Client: A phenylalanine lies on a strand of the protein ApaG, offering its aromatic ring to an 83-residue minibinder. What does the site around it ask of a design?

The target, ApaG: MSNSPLTVQVEPRFLADQSSAGDGIYTFSYTITVTNTATVPMQLIARRWVINDASGHTQEVKGLGVIGQQPLLAPGESFRYTSGCRLQAPSGTMHGSYFVVSEEGERFDVPVPMFVLEADADGAAGTRVLH

The starting binder: RREMRLFKFISREGRIYYYFLTLNGKKLHVYIFDEDEDVSEFVIDASTDEEGYEKYKAFIEGLKRDAKEVYRILPNGTQVRVN

A model of the two together, with the target as the first chain:
């Protein structure tokens, strides 16, 4: 059973304009919406990602905040952001967690279940790659 | 009183630590992230809310005294030097 204080929604997208199959570069964005479903304020402090591609390459990314911020979310509030990653294969997966602390001092590790990154022929406009 | 603040602490040896402080009345929680983002934590208890707030302020003054540089990091990511 999930006792997580945040819900997490992820929308991955392949960025063809920032990719090159000939160079082995496959760029993705992911837009994440986190929502505080608890009754007290929560602050997102840090993130950790594990990224695997179909060629067997693994990346681990960790750091404070998301896109340079540590969002403080009131009950019911959402924070939406877009970041990116680069794979050496046209497909892969990501999973990870957020380190979150309540205003009352309680710590939570909020899991982000595995989601799939998959290249397609879409010519969508690109964004800068951020983790 | 309830307080929730994040500090970037640069030691005199150049090591970087992040202190996340929460005060909830009589309990001051301290979370410390090192360069590898390993977390340690401890609690400083007080007998009254007033004492809790005084311990919270004293802890921050200790950071300011002991650091080469210390910054408060606001939720939007802005860093404000506090020593």
């Amino acid at each position: 059973m999930s006792n997580s204080p945040l819900t997490v929604q992820v929308e991955p997208r392949f960025l063809a304009d920032q990719s090159s199959a000939g160079d082995g570069i496959y760029t993705f964005s992911y837009t994440i919406t986190v929502t505080n479903t608890a009754t007290v304020p929560m602050q997102l402090i840090a993130r950790r990602w594990v990224i695997n591609d179909a060629s067997g390459h693994t990346q681990e990314v960790k750091g404070l905040g998301v896109i340079g911020q540590q969002p403080l979310l009131a009950p019911g509030e959402s924070f939406r952001y877009t970041s990116g990653c680069r794979l050496q294969a046209p497909s892969g997966t990501m999973h990870g967690s957020y380190f979150v602390v309540s205003e009352e001092g309680e710590r939570f590790d909020v899991p982000v279940p595995m989601f799939v990154l998959e290249a397609d022929a879409d010519g969508a406009a690109g964004t800068r790659v951020l983790h | 009183r309830r307080e929730m603040r994040l500090f970037k602490f640069i030691s005199r040896e150049g090591r970087i630590y992040y202190y996340f402080l929460t005060l909830n009345g009589k309990k001051l929680h301290v979370y410390i992230f090192d360069e590898d983002e390993d977390v340690s934590e401890f609690v400083i208890d007080a007998s009254t809310d007033e004492e809790g707030y005084e311990k919270y302020k004293a802890f921050i003054e200790g950071l300011k005294r002991d650091a080469k540089e210390v910054y408060r990091i606001l939720p939007n990511g802005t860093q404000v030097r506090v020593n």

Consultant: Every structure and binding outcome here is a computational estimate, and none has been measured. That ring is the target's Phe99, which forms a nonpolar surface with Ile45, Leu64 and Val101. Around it lie the target's charged Lys62, Glu103, Glu104 and Arg107, and a loop carrying Gln70 and Leu72. The binder meets them mainly with side chains from its strands. Each step makes one replacement in the working design, meaning the best so far, and is compared with it.

Client: What happens with I73M, on the binder's fifth strand?

Consultant: Predicted binding stays about the same. Ile73 only grazes the target's Gln70, and methionine brushes both Gln70 and Leu64. Elsewhere, binder Leu6 gains contact with target Leu64, while binder Glu37 loses target Gly63. Position 73 seems too peripheral for this exchange of nonpolar side chains to matter, and the working design keeps isoleucine.

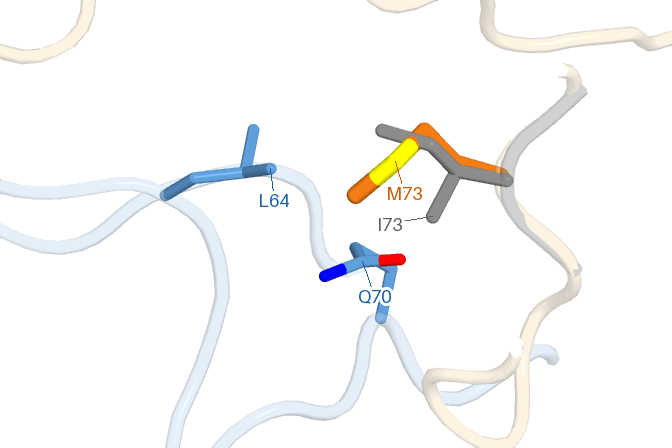
I73M is shown near target Leu64 and Gln70, with the old side chain gray, the new one orange and the target's residues blue. These views use one predicted model apiece and draw its polar contacts as dashes; the description keeps to bonds found in a majority of the models.

Client: How does F33L fare on the third strand?

Consultant: It makes the design more likely to bind, by the model. Phe33 rests against the target's Ile45 and Phe99, whereas leucine here keeps only Phe99. Binder Met4 picks up target Leu72, and binder Val39 loses Phe99. The smaller side chain may let the surfaces settle together more comfortably, though the contacts alone do not explain the gain. F33L is carried forward.

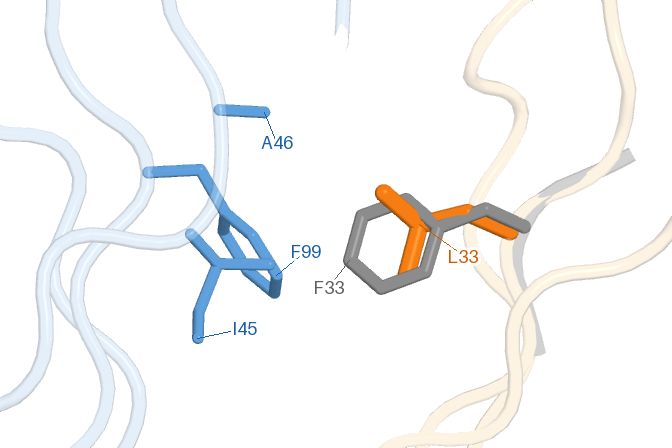
F33L is shown with the target's Ile45, Ala46 and Phe99.

Client: And G77Q, on the sixth strand?

Consultant: That is predicted to diminish binding sharply. Gly77 lightly touches the target loop at Gly68, Gln69 and Gln70. With glutamine the binder cannot be placed reliably, so its new contacts are unknown. Glycine has no side chain and permits unusual backbone angles, and either property could matter here. Gly77 stays.

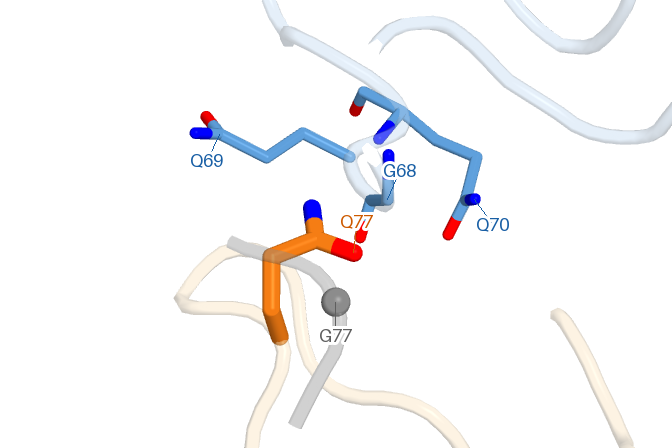
G77Q appears beside the target's Gly68, Gln69 and Gln70.

Client: What about G77N at the same position?

Consultant: This variant is also far less likely to bind, by the model. Glycine's light contact with the loop again gives way to an uncertain placement. Asparagine is shorter than glutamine and often tolerates glycine-like backbone angles, so the pair of results suggests a lack of room for a side chain. The working design keeps glycine.

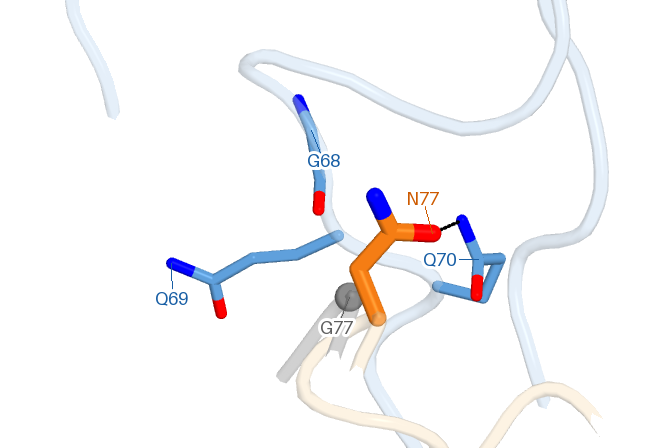
G77N is drawn with target residues Gly68, Gln69 and Gln70.

Client: What does F20W do on the second strand?

Consultant: A large drop in binding is predicted. Phe20 nestles against the target's Gln43, Ile45 and Val101, in the middle of the interface, and the tryptophan variant has no dependable bound arrangement. Both residues are aromatic, but the larger double ring probably does not fit the same space. The replacement is set aside.

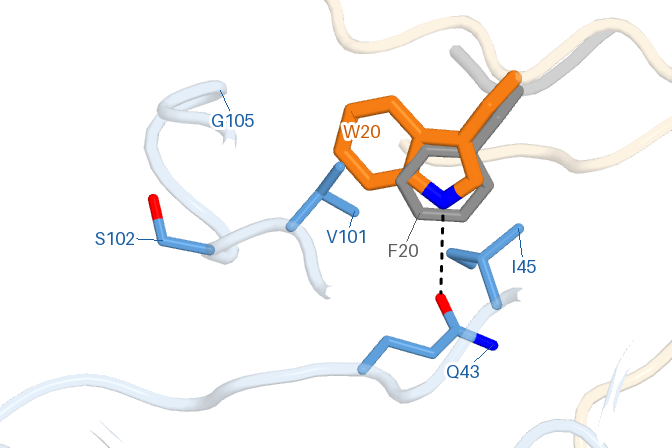
F20W is shown among the target's Gln43, Ile45, Val101, Ser102 and Gly105.

Client: How does F20G compare with the working design?

Consultant: By the model, it is much less likely to bind. Glycine removes the ring that covers target Gln43, Ile45 and Val101, and no trustworthy complex emerges. It probably leaves a hollow and may loosen the strand as well. With both a larger and a smaller residue disfavored, Phe20 looks well matched to its space, and it remains.

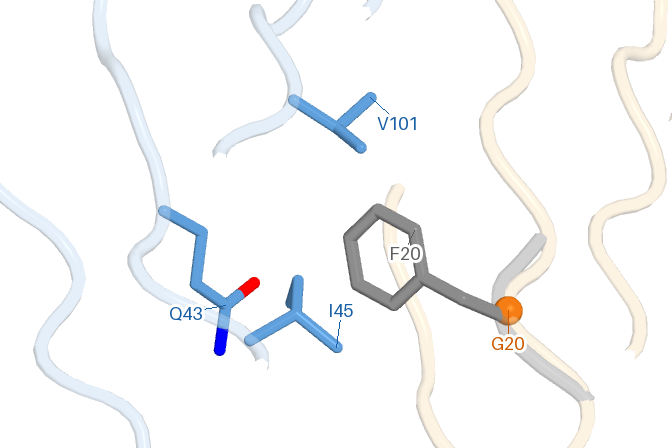
F20G is laid onto the earlier design's pose, beside target Gln43, Ile45 and Val101.

Client: What comes of Y31L, on the third strand?

Consultant: It is expected to diminish binding greatly. Tyr31 lies against the target's Phe99, Val101 and Arg107 and forms a hydrogen bond to the backbone of Gly105. The leucine variant cannot be positioned with confidence. Leucine lacks both the flat ring and the hydroxyl, and this step cannot tell which loss matters more. Tyrosine is retained.

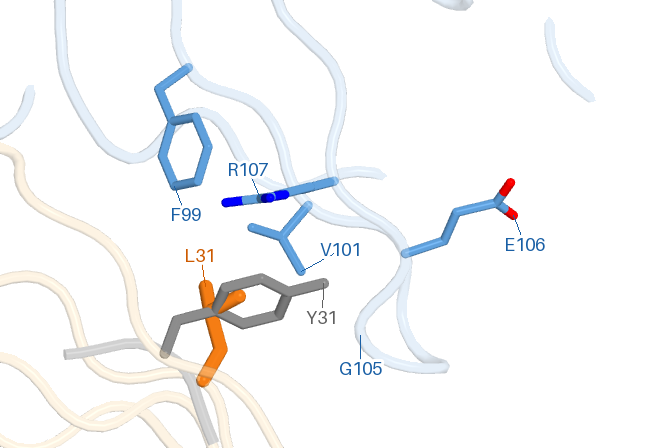
Y31L appears with target Phe99, Val101, Gly105, Glu106 and Arg107.

Client: And V39L, on the fourth strand?

Consultant: Binding becomes far less likely, by the model. In the working design Val39 touches the target's Arg107, while leucine leaves the binding geometry unresolved. Valine branches close to the backbone and suits strands well. Leucine reaches farther, so even this modest addition may crowd its neighbors. Val39 stays.

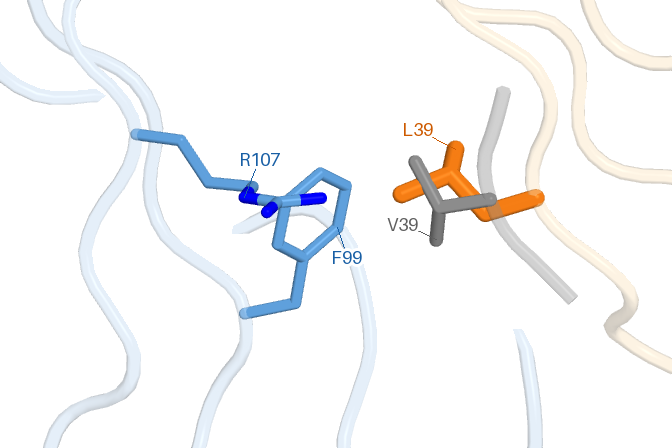
V39L is shown next to the target's Phe99 and Arg107.

Client: What is the outcome of T22H, on the second strand?

Consultant: The prediction is strongly diminished binding. Thr22 sits against the target's Gly105, and there is no reliable picture of where histidine would go. Contact with a glycine means a close approach to the target's backbone, which may leave too little space for a ring. Threonine is kept in this step.

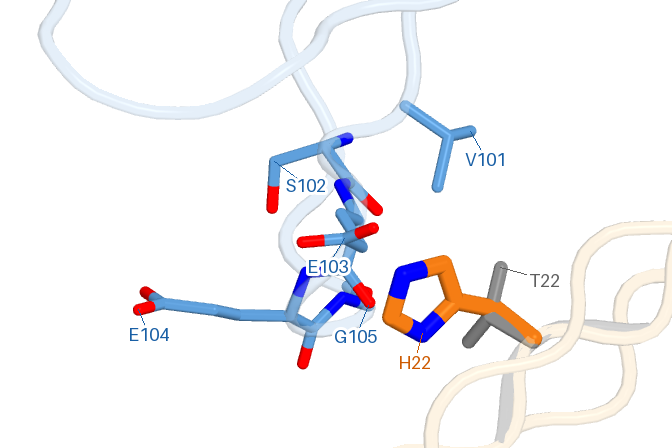
T22H is laid onto the earlier design's pose, with target Val101, Ser102, Glu103, Glu104 and Gly105.

Client: How about L6V, on the first strand?

Consultant: The model makes this design much less likely to bind. Leu6 reaches the target's Leu64 and Gln70, whereas the valine variant finds no convincing placement. Valine is nonpolar too, but shorter, so it plausibly fails to span the gap to those residues. The working design holds on to leucine.

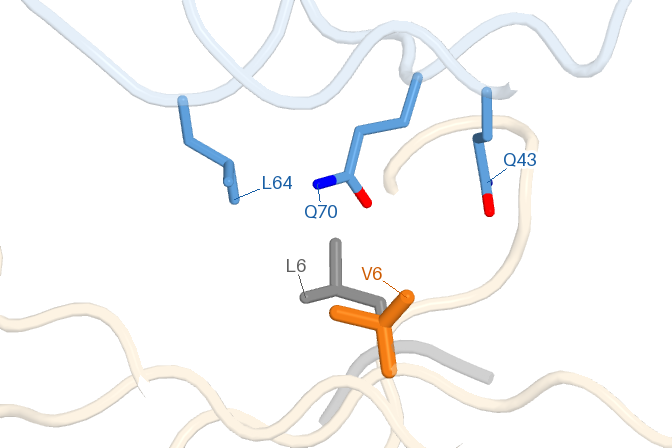
L6V is drawn near the target's Gln43, Leu64 and Gln70.

Client: What follows from M4N, on that same strand?

Consultant: Predicted binding falls steeply. Met4 contacts the target's Leu72 and Glu103, which belong to different loops, and with asparagine the complex is too uncertain to read. A long, flexible, nonpolar chain can lie against both a leucine and the carbon stem of a glutamate. A short polar amide probably cannot, and Met4 remains.

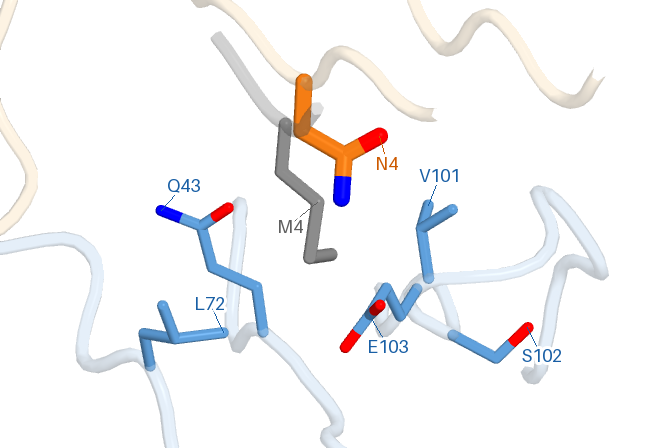
M4N is shown with target Gln43, Leu72, Val101, Ser102 and Glu103.

Client: Where does N24V, on the second strand, leave the design?

Consultant: It leaves it far less likely to bind, by the model. Asn24 rests against the target's Glu104, and no clear bound position is found with valine. An amide can form hydrogen bonds with this acidic loop or the surrounding water, so a purely nonpolar residue may be a poor neighbor. Asparagine stays.

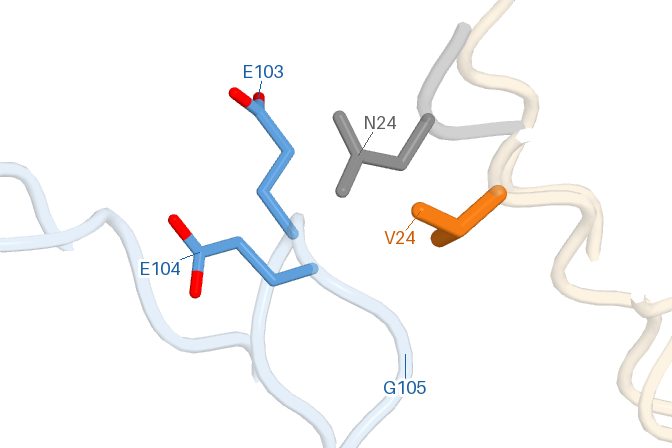
N24V appears beside the target's Glu103, Glu104 and Gly105.

Client: Back on the fourth strand, what does V39Y do?

Consultant: It is predicted to diminish binding severely. Valine's contact with target Arg107 has no readable counterpart, because the variant's placement is unreliable. Tyrosine can stack against arginine in principle, but it needs room to do so. Together with V39L, this suggests that the position wants a compact side chain, and valine is kept.

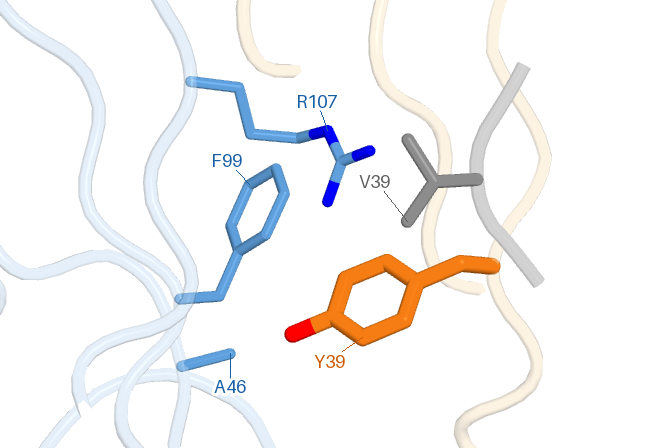
V39Y is drawn with the target's Ala46, Phe99 and Arg107.

Client: And T22V, on the second strand?

Consultant: This one is predicted to boost binding greatly. Valine sits against target Gly105 just as threonine does. Around it, binder Arg2 gains a salt bridge to target Glu104 and binder Asn24 gains a hydrogen bond to that residue's backbone, although binder Met4 loses target Leu72.

Valine has nearly the shape of threonine, with a methyl in place of the hydroxyl. It probably fits where histidine does not, avoids the cost of burying a polar group, and lets its neighbors engage the loop. T22V joins F33L in the working design.

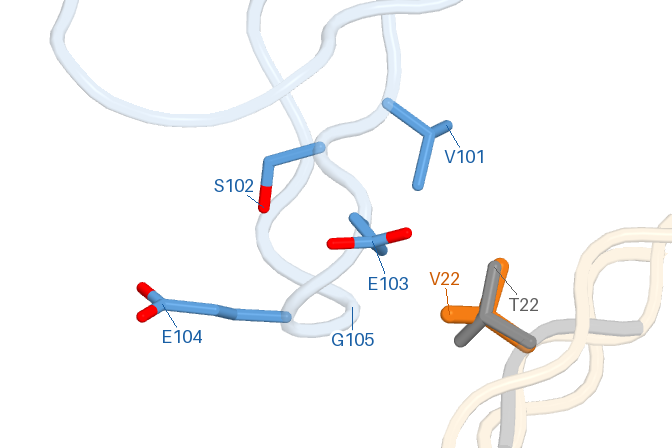
T22V is shown against target Val101, Ser102, Glu103, Glu104 and Gly105.

Client: What happens with E37M, on the fourth strand?

Consultant: The design becomes far more likely to bind, by the model. Glu37 touches the target's Lys62 without forming a salt bridge. Methionine keeps that contact and extends to the target's Ala46, Gly63 and Leu64. Elsewhere, binder Met4 regains target Leu72, and binder His29 gains a hydrogen bond to the backbone of target Gly105.

A nearby lysine might seem to call for an acid, but much of this patch is nonpolar, including the lysine's own stem. A flexible, uncharged chain appears to cover it better. E37M is carried forward.

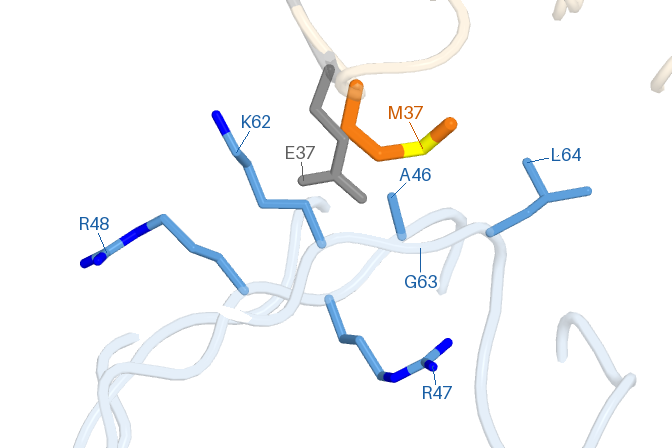
E37M appears among target Ala46, Arg47, Arg48, Lys62, Gly63 and Leu64.

Client: How does E41D fare, farther along that strand?

Consultant: Modelled binding is essentially unchanged. Glutamate and aspartate both form a salt bridge with the target's Arg107, though the variant loses the hydrogen bond from binder His29 to target Gly105. The charge pairing seems to tolerate a shorter side chain. With no clear gain, the working design keeps Glu41.

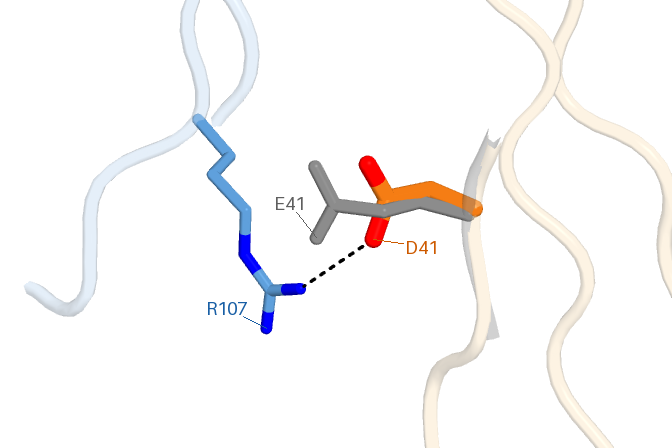
E41D is shown with the target's Arg107.

Client: What about V22W, on the second strand?

Consultant: Binding is predicted to diminish by a wide margin. Val22 now contacts the target's Glu103 and Gly105. Tryptophan keeps both, adds Glu104 and forms a hydrogen bond to the backbone of Glu103. However, binder Arg2 loses its salt bridge to target Glu104, and binder Met4 and Phe20 lose target Leu72 and Gln43, respectively. The bulky ring probably makes its own contacts by displacing others, consistent with the result for histidine. Valine stays.

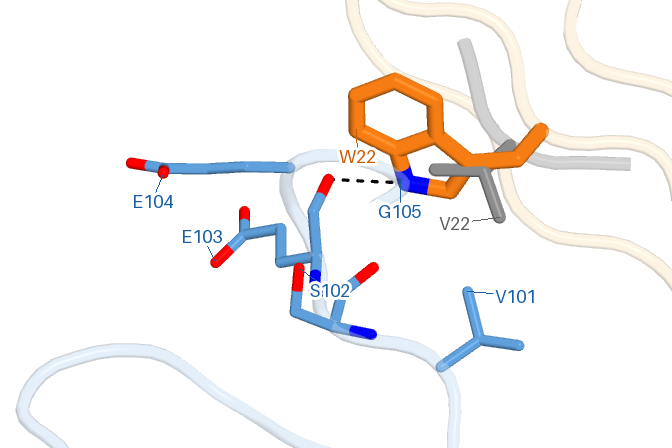
V22W is drawn beside target Val101, Ser102, Glu103, Glu104 and Gly105.

Client: Which design ranks highest overall?

Consultant: The one carrying F33L, T22V and E37M. By the model, it is far more likely to bind than the starting design, and its interface is predicted with confidence.

Its sequence: RREMRLFKFISREGRIYYYFLVLNGKKLHVYILDEDMDVSEFVIDASTDEEGYEKYKAFIEGLKRDAKEVYRILPNGTQVRVN

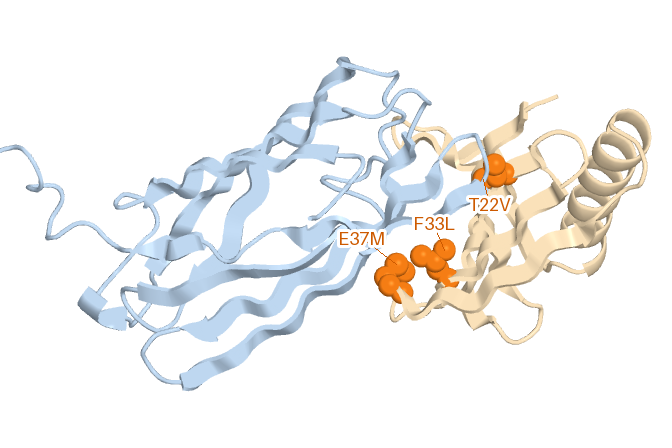
The whole final complex is shown with the target pale blue, the binder pale orange and the side chains that differ from the start as orange spheres.

Client: So what does this target want from a binder?

Consultant: The predictions favor a closely fitted nonpolar center. Binder Phe20 covers target Gln43, Ile45 and Val101, while binder Leu33 meets Phe99 and, in the final complex, Ile45 too. Binder Tyr31 combines ring packing with a hydrogen bond to target Gly105. Nonpolar side chains with reach suit the flanks: Met37 against the target's Ala46 and Lys62 to Leu64, Met4 against its Leu72 and Glu103, and Leu6 against its Gln70. Compact residues are preferred elsewhere, with valine at binder positions 22 and 39 and glycine at 77.

At the rim, the favored design pairs binder Arg2 with target Glu103 and Glu104, binder Asn24 with the backbone of Glu104, and an acid at binder position 41 with target Arg107, where either length serves. The predictions argue against rings at 22, extra bulk at 39 or 77, a much larger or smaller residue at 20, and shorter side chains at 4, 6 or 31. They also disfavor valine at 24, and prefer nonpolar coverage to a charge at 37.